# Editing a nanobody against a rhodanese domain

The target was a rhodanese domain-containing protein from Bdellovibrionota, of which this sequence may be one domain.

Target sequence: MEIVPSKVAGWIEQNKEFNFLDVRRDDEREKSTLGGFHIPLHELEARYQELPRDKKPLIIYCHHGVRSLYATQFLKYHGYDALSLAGGIDLWSQEIDPSIPRY

Starting nanobody: EVQLVESGGGLVQPGGSLRLSCAASGSISGFDIMAWYRQAPGKGRELVAGIFKLGSAFYADSVKGRFTISRDNAKNTLYLQMNSLRPEDTAVYYCAFININESRDSLTPYWGQGTLVTVSS

The two are predicted to dock like this:
């Protein structure tokens, strides 16, 4: 139920369609981002139906990959093709794109 | 600070049932996520079931349809009803309470000490 940053980066290089979901707080989103949809984890229960039902993989991320695991289980239970980004945006910044600010 | 104590573990035959309890030393109504984890010998700790603040429950595929998570806010207790138990359900079961917005670093769950469930004939 996790996916490593290098595999997601490969999807981007191959123009594979997928969605990102950021489950971090609003203040964290302002510091750095991988883009995609944004629903803080504490709002996800009330707001998940805003997410598209387009059958694309949904790659859920947070800062270090812990919060996104809870979101992934919740969204899988509700029928989404959900995977958690291992190590979160922090690992992505280190391994894939150093231009993404770390905090 | 909250203290969590699990109980209700024991030895049960395959196909049997157990109900686990996790008693909290304080109010549980403020936590964003309350969950059960388990750790089988030689394996990592895995999520079994969780319940969000508004009452939505979610389950690992391996237990879906057999286990039910619930809570009683008046008694500050989280429950896991485990039915149709299998030998692969044998593990130490832990409760975990998470308050996402209590502090900037509140990503660390409050953990109980665990209760052993053994499913064996």
């Amino acid at each position: 139920m996790e996916i490593v940053p290098s595999k997601v980066a490969g999807w981007i290089e191959q123009n594979k369609e997928f969605n990102f979901l950021d489950v971090r707080r609003d203040d964290e989103r302002e510091k750095s981002t991988l883009g995609g949809f944004h629903i803080p984890l504490h709002e996800l229960e009330a707001r998940y139906q805003e997410l598209p039902r387009d059958k694309k993989p949904l790659i859920i991320y947070c800062h270090h990959g812990v919060r996104s695991l809870y979101a992934t289980q919740f969204l899988k239970y509700h029928g989404y093709d959900a995977l958690s980004l291992a190590g979160g945006i922090d690992l992505w910044s280190q391994e894939i794109d150093p231009s993404i600010p770390r905090y | 600070e909250v203290q969590l104590v699990e109980s209700g573990g024991g030895l049960v035959q395959p196909g049997g049932s157990l109900r686990l309890s996790c008693a909290a030393s304080g109010s549980i109504s403020g936590f964003d996520i309350m969950a059960w984890y388990r750790q089988a010998p030689g394996k990592g700790r895995e999520l079994v079931a969780g319940i969000f603040k508004l009452g939505s429950a979610f389950y690992a595929d391996s237990v879906k349809g057999r286990f039910t998570i619930s809570r009683d806010n008046a008694k500050n207790t989280l429950y896991l009803q485990m039915n149709s138990l299998r030998p692969e359900d044998t593990a130490v079961y832990y409760c975990a309470f998470i308050n996402i917005n209590e502090s900037r670093d509140s990503l660390t769950p409050y953990w109980g000490q665990g209760t052993l469930v053994t499913v064996s004939s």

The site was mostly helical, with residues numbered sequentially along each chain rather than by an antibody scheme. It included the target's Leu41, His42 and Glu45, a stretch from Val66 to His78 containing the aromatics Tyr70, Phe74 and Tyr77, and the loop residues Arg25 and His63.

All structures and outcomes here were computed by prediction, and none was measured. Each step edited the best design so far, called the parent sequence. Edited residues always belong to the nanobody.

## Phe52 to Trp, Phe58 to Tyr

In CDR2, Phe52 lay against the target's Leu41, Glu45 and Phe74, and Phe58 against its Gln73, Phe74 and Tyr77. The calculation favored the pair, which entered the parent sequence.

Trp52 additionally reached target Tyr70, while Tyr58 let go of Phe74 and the nanobody's Tyr37 lost its hydrogen bond to Tyr70. The larger indole may have covered this hydrophobic surface better, though neither edit was tested alone.

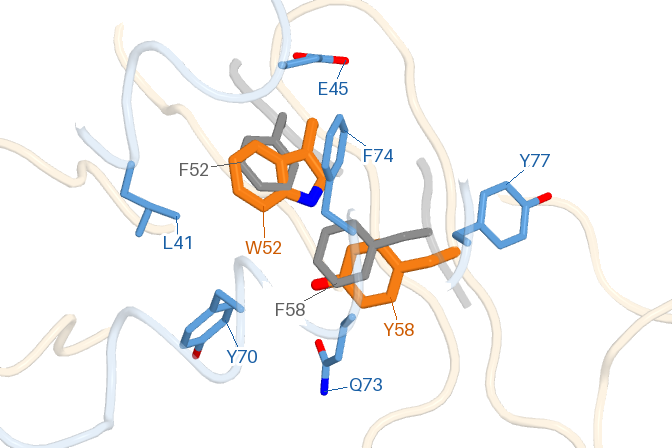
Phe52 to Trp and Phe58 to Tyr near target Leu41, Glu45, Tyr70 and Phe74, with old side chains gray, new ones orange and target residues blue. Only one of the repeated predictions is pictured each time, with dashes for its possible hydrogen bonds; the text goes by what most predictions agree on, which may be fewer bonds.

## Pro109 to Glu

Pro109, in CDR3, made no lasting contact with the target. The modelled interaction got stronger, and Glu109 was kept.

It hydrogen bonded to target Tyr70, plausibly because a carboxylate can accept a bond from the phenolic hydroxyl, as a proline side chain cannot. Meanwhile Trp52 traded Tyr70 for target Leu44, and Tyr58 regained Phe74.

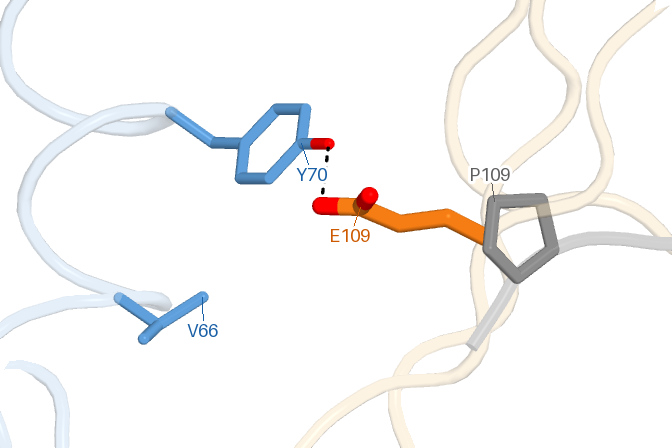
Pro109 to Glu beside target Val66 and Tyr70.

## Ser103 to Arg

Ser103 of CDR3 only grazed target Arg25. Predicted binding was essentially unchanged, so the parent sequence stood. Arg103 found no stable partner, suggesting that its charge stayed in solvent.

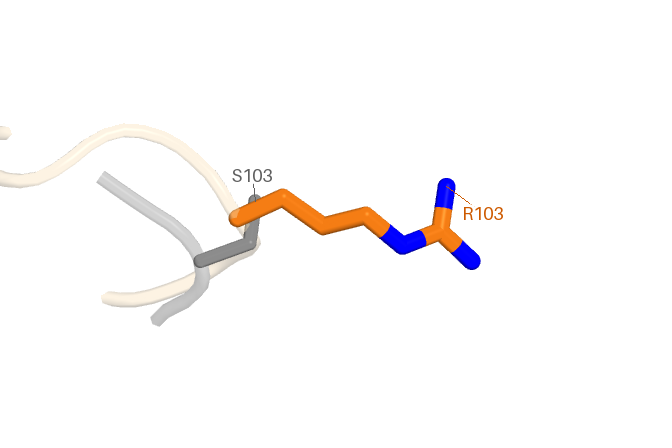
Ser103 to Arg, with no target residue near enough to draw.

## Leu54 to Phe, Ser106 to Ala, Leu107 to Ile

Leu54 of CDR2 touched target Glu45 and Ala46 and bonded to Glu45 through its backbone. In CDR3, Ser106 brushed target Arg67, and Leu107 rested on Arg67 and Tyr70. The variant was predicted to bind worse and was dropped.

Phe54 lost Ala46, and neighboring Lys53 lost a backbone bond to Glu45. Ala106 had no lasting contact, while Ile107 added target Val66. The contacts did not single out a cause.

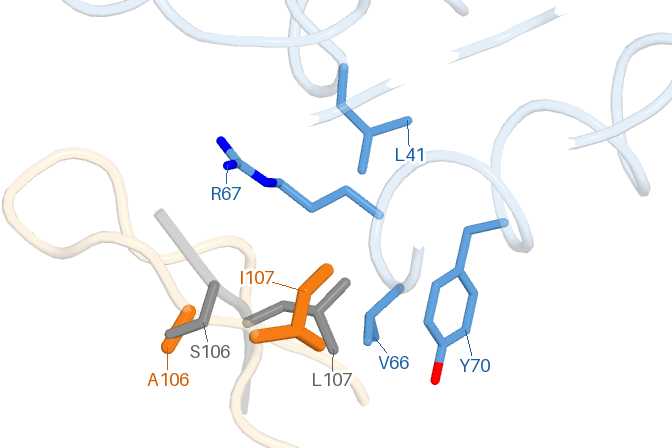
Leu107 to Ile and Ser106 to Ala near target Val66, Arg67 and Tyr70.

## Leu54 to Gly, Ser56 to Thr, Asn99 to Lys

Leu54 still lay against target Glu45 and Ala46. Nearby Ser56 bonded to Glu45 through both backbone and hydroxyl and touched target Phe74, while Asn99 in CDR3 had no regular partner. The combination was computed to be favorable, and all three edits were carried forward.

Gly54 kept the backbone bond, Thr56 kept serine's contacts, and Lys99 stayed clear of the target. Lys53 again lost its backbone bond, so that bond was evidently dispensable. Glycine may have eased the turn around Glu45, or threonine's methyl may have improved packing, but the contacts did not explain the gain.

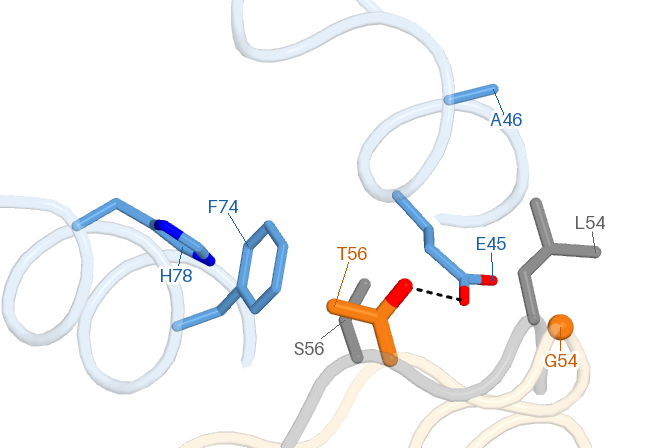
Ser56 to Thr and Leu54 to Gly near target Glu45, Ala46 and Phe74.

## Ser103 to Asn

Ser103 still sat at the fringe of target Arg25. The calculation showed no real preference, and serine stayed. Asn103 made the same glancing contact, so this side chain seemed to contribute little.

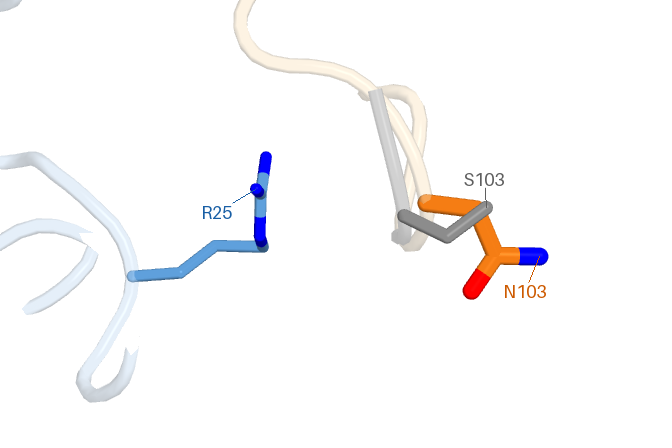
Ser103 to Asn beside target Arg25.

## Ile33 to Thr, Glu102 to Asp, Ser106 to Ala

Ile33 of CDR1 leaned on target Tyr70. In CDR3, the Glu102 backbone bonded to target Arg25, and Ser106 brushed Arg67. The calculation strongly disfavored this set, and it was discarded.

Yet Asp102 gained a salt bridge to Arg67 and a hydrogen bond to target His42. Thr33 still met Tyr70, and Ala106 grazed Val66. Elsewhere, Trp52 lost target Leu44, Tyr58 lost Phe74, and Tyr37 lost a bond to Gln73. The new polar contacts may not have repaid the disturbed packing and a less hydrophobic residue against Tyr70.

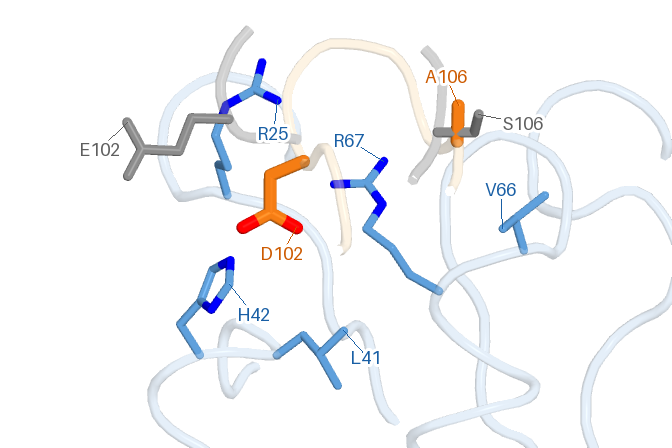
Glu102 to Asp and Ser106 to Ala near target Arg25, His42 and Arg67, with the old binder superimposed on the new pose.

## Thr56 to Asn, Tyr58 to Ser, Ile98 to Trp

Thr56 gripped target Glu45, Tyr58 spanned the target's Gln73, Phe74 and Tyr77, and Ile98 of CDR3 pressed on Tyr70. The modelled interaction got far weaker, and the parent sequence was retained.

No reliable pose emerged, leaving no new contacts to read. Removing the ring at 58, crowding position 98 or disturbing the bonds to Glu45 could each have contributed.

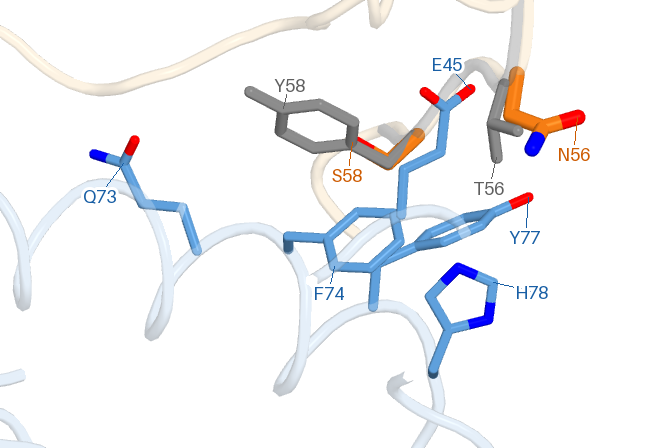
Thr56 to Asn and Tyr58 to Ser, overlaid on the earlier pose near target Glu45, Phe74 and Tyr77.

## Gly54 to Leu, Asp105 to Ser

Gly54 offered target Glu45 only a backbone bond. Asp105 in CDR3 hydrogen bonded to target His63 and, through its backbone, to Arg67, but lay near the like charge of target Glu28. The pair was computed to be unfavorable and was not kept.

Ser105 replaced that repulsion with a hydrogen bond to Glu28 but gave up the bonds to His63 and Arg67. Leu54 recovered its old packing, while the nanobody's Tyr59 and Lys64 left target Tyr77. These losses may have outweighed the charge relief, with either edit possibly responsible.

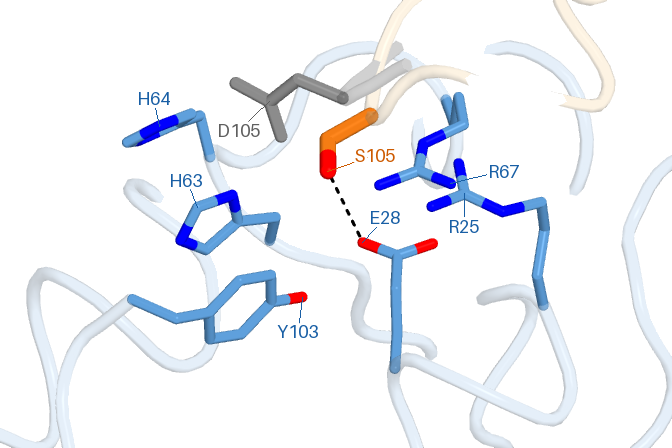
Asp105 to Ser near target Glu28, His63 and Arg67.

## Tyr58 to Lys

The Tyr58 ring lay across the target's Gln73, Phe74 and Tyr77. With lysine there, the nanobody was predicted to bind far worse, so tyrosine remained.

The model could not place the variant with confidence. A flexible, charged chain probably could not replace a flat ring on this aromatic patch.

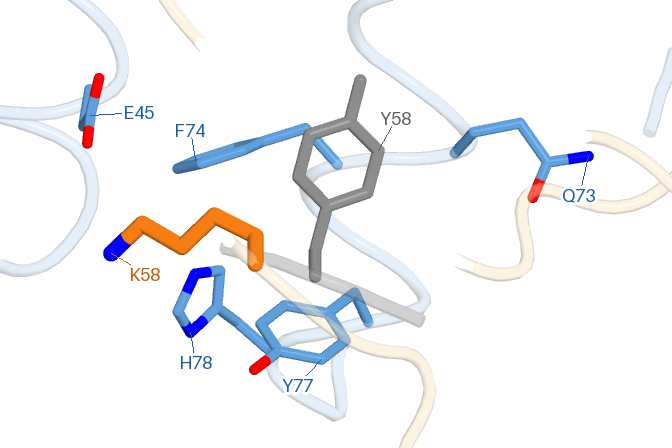
Tyr58 to Lys near target Gln73, Phe74 and Tyr77.

## Ser106 to Tyr, Leu107 to Val, Glu109 to Asp

Ser106 brushed target Arg67, Leu107 covered the target's Val66, Arg67 and Tyr70, and Glu109 bonded to Tyr70. These edits were heavily disfavored by the calculation and set aside.

Tyr106 merely grazed Val66, Val107 retained only Tyr70, and Asp109 lost steady contact. The shorter side chains at 107 and 109 apparently lacked the reach, although the bulk at 106 could also have mattered.

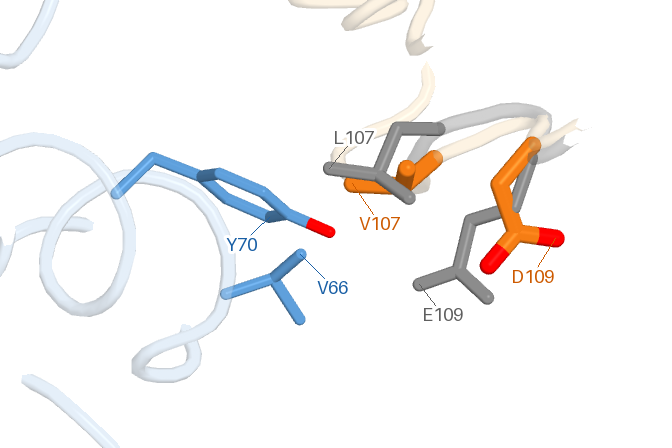
Leu107 to Val and Glu109 to Asp near target Val66 and Tyr70, with the old binder superimposed on the new pose.

## Ser106 to Ile

Ser106, in marginal contact with target Arg67, was now edited alone. The modelled interaction became much weaker, and the edit was rejected.

Ile106 made no lasting contact. Glu102 picked up target His42, but Arg104 and Asp105 lost their backbone bonds to target Arg25 and Arg67, respectively. A bulky, branched residue probably distorted the loop.

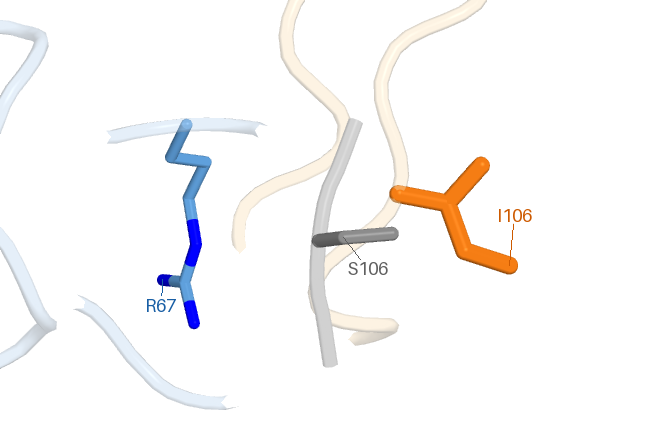
Ser106 to Ile beside target Arg67.

## Lys53 to Ile, Arg104 to Pro

Lys53 in CDR2 scarcely met target Glu45, while the Arg104 backbone in CDR3 bonded to target Arg25. The computed outcome was about level, and the parent sequence stayed.

Ile53 remained peripheral. Pro104 lost Arg25, and Asp105 lost its hold on target His63 and Arg67, but Ser106 now bonded to and packed against Arg67, perhaps compensating.

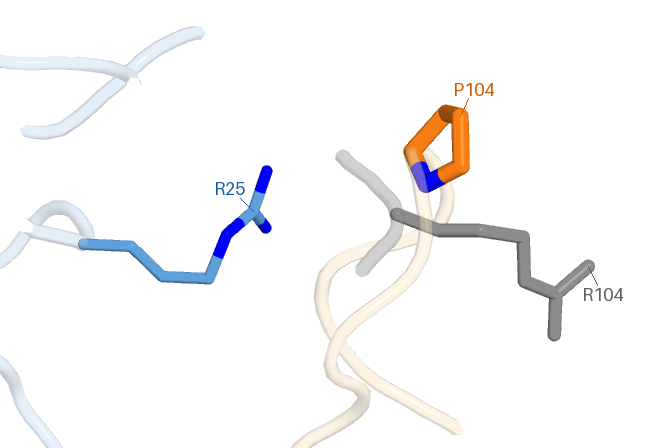
Arg104 to Pro beside target Arg25.

## Ser106 to Ala

Ser106 again began in light contact with target Arg67. Alanine made no appreciable difference to predicted binding and was not adopted.

Ala106 settled against Arg67. Set beside the isoleucine result, this suggested that small size mattered more than the hydroxyl, and that the earlier losses involving Ala106 probably came from its companion edits.

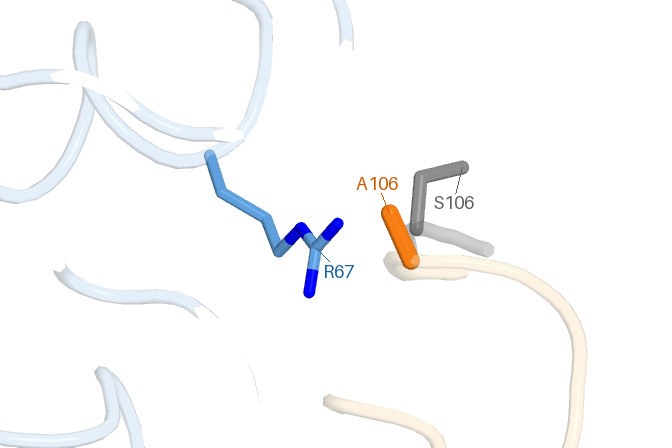
Ser106 to Ala beside target Arg67.

## Ile98 to Gln

Ile98 sat against the ring of target Tyr70. The edit was computed to be highly unfavorable, and isoleucine was retained.

No dependable pose was found. Glutamine likely put a polar amide where hydrophobic packing was needed, and the earlier Trp98 variant gave no sign that more bulk would serve.

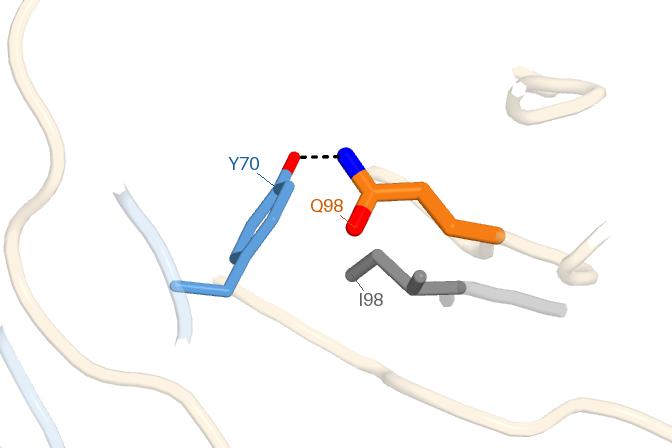
Ile98 to Gln beside target Tyr70.

## Trp52 to Ser, Tyr58 to Ile, Tyr59 to His

Trp52 covered the target's Leu41, Leu44, Glu45 and Phe74. Tyr58 spanned its Gln73, Phe74 and Tyr77, and Tyr59 also met Tyr77. This variant was predicted to bind far worse and was discarded.

Its placement was too uncertain to assign contacts. Stripping large rings from CDR2 probably removed much of the packing surface, though the individual effects could not be separated.

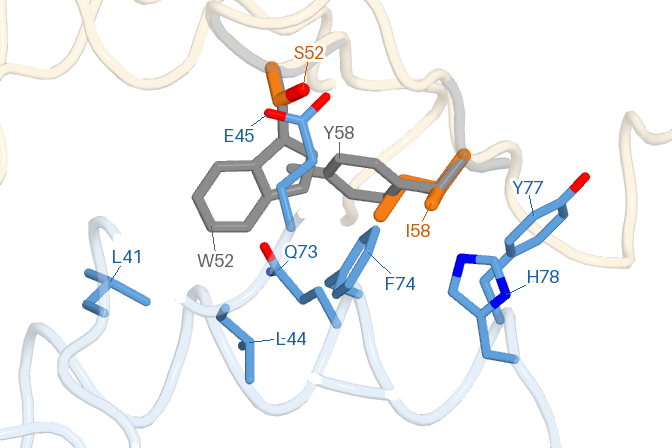
Tyr58 to Ile and Trp52 to Ser, overlaid on the earlier pose near target Leu41, Phe74 and Tyr77.

## The resulting design

The best design carried Trp52, Gly54, Thr56, Tyr58, Lys99 and Glu109. It was predicted to bind far better than the start, with a confidently modelled interface.

Final sequence: EVQLVESGGGLVQPGGSLRLSCAASGSISGFDIMAWYRQAPGKGRELVAGIWKGGTAYYADSVKGRFTISRDNAKNTLYLQMNSLRPEDTAVYYCAFIKINESRDSLTEYWGQGTLVTVSS

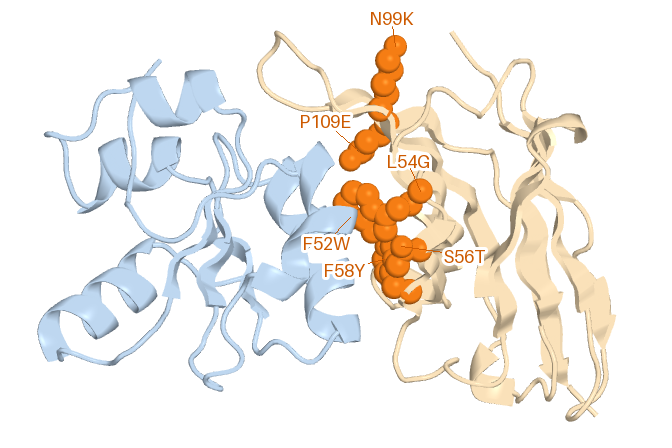
The final complex, with the target pale blue, the nanobody pale orange and the changed side chains as orange spheres.

## What the target wants from a binder

The predictions favored aromatic rings in CDR2: Trp52 over the target's Leu41, Leu44 and Phe74, and Tyr58 across its Gln73, Phe74 and Tyr77. Between them, a turn of Gly54, Gly55 and Thr56 supplied backbone and hydroxyl hydrogen bonds to target Glu45.

Around target Tyr70, they favored aliphatic side chains and a hydrogen bond from Glu109. Ile98 had direct support from a single edit, whereas Ile33 and Leu107 were tested only in combinations. Position 106 did best when small, probably preserving CDR3's backbone bonds to target Arg25 and Arg67, while position 103 tolerated both polar replacements.

The calculations argued against losing the ring at 58, making 98 polar, enlarging 106, or shortening 107 and 109 together. Neither a new salt bridge nor a relieved charge repulsion improved predicted binding when established contacts were lost alongside it.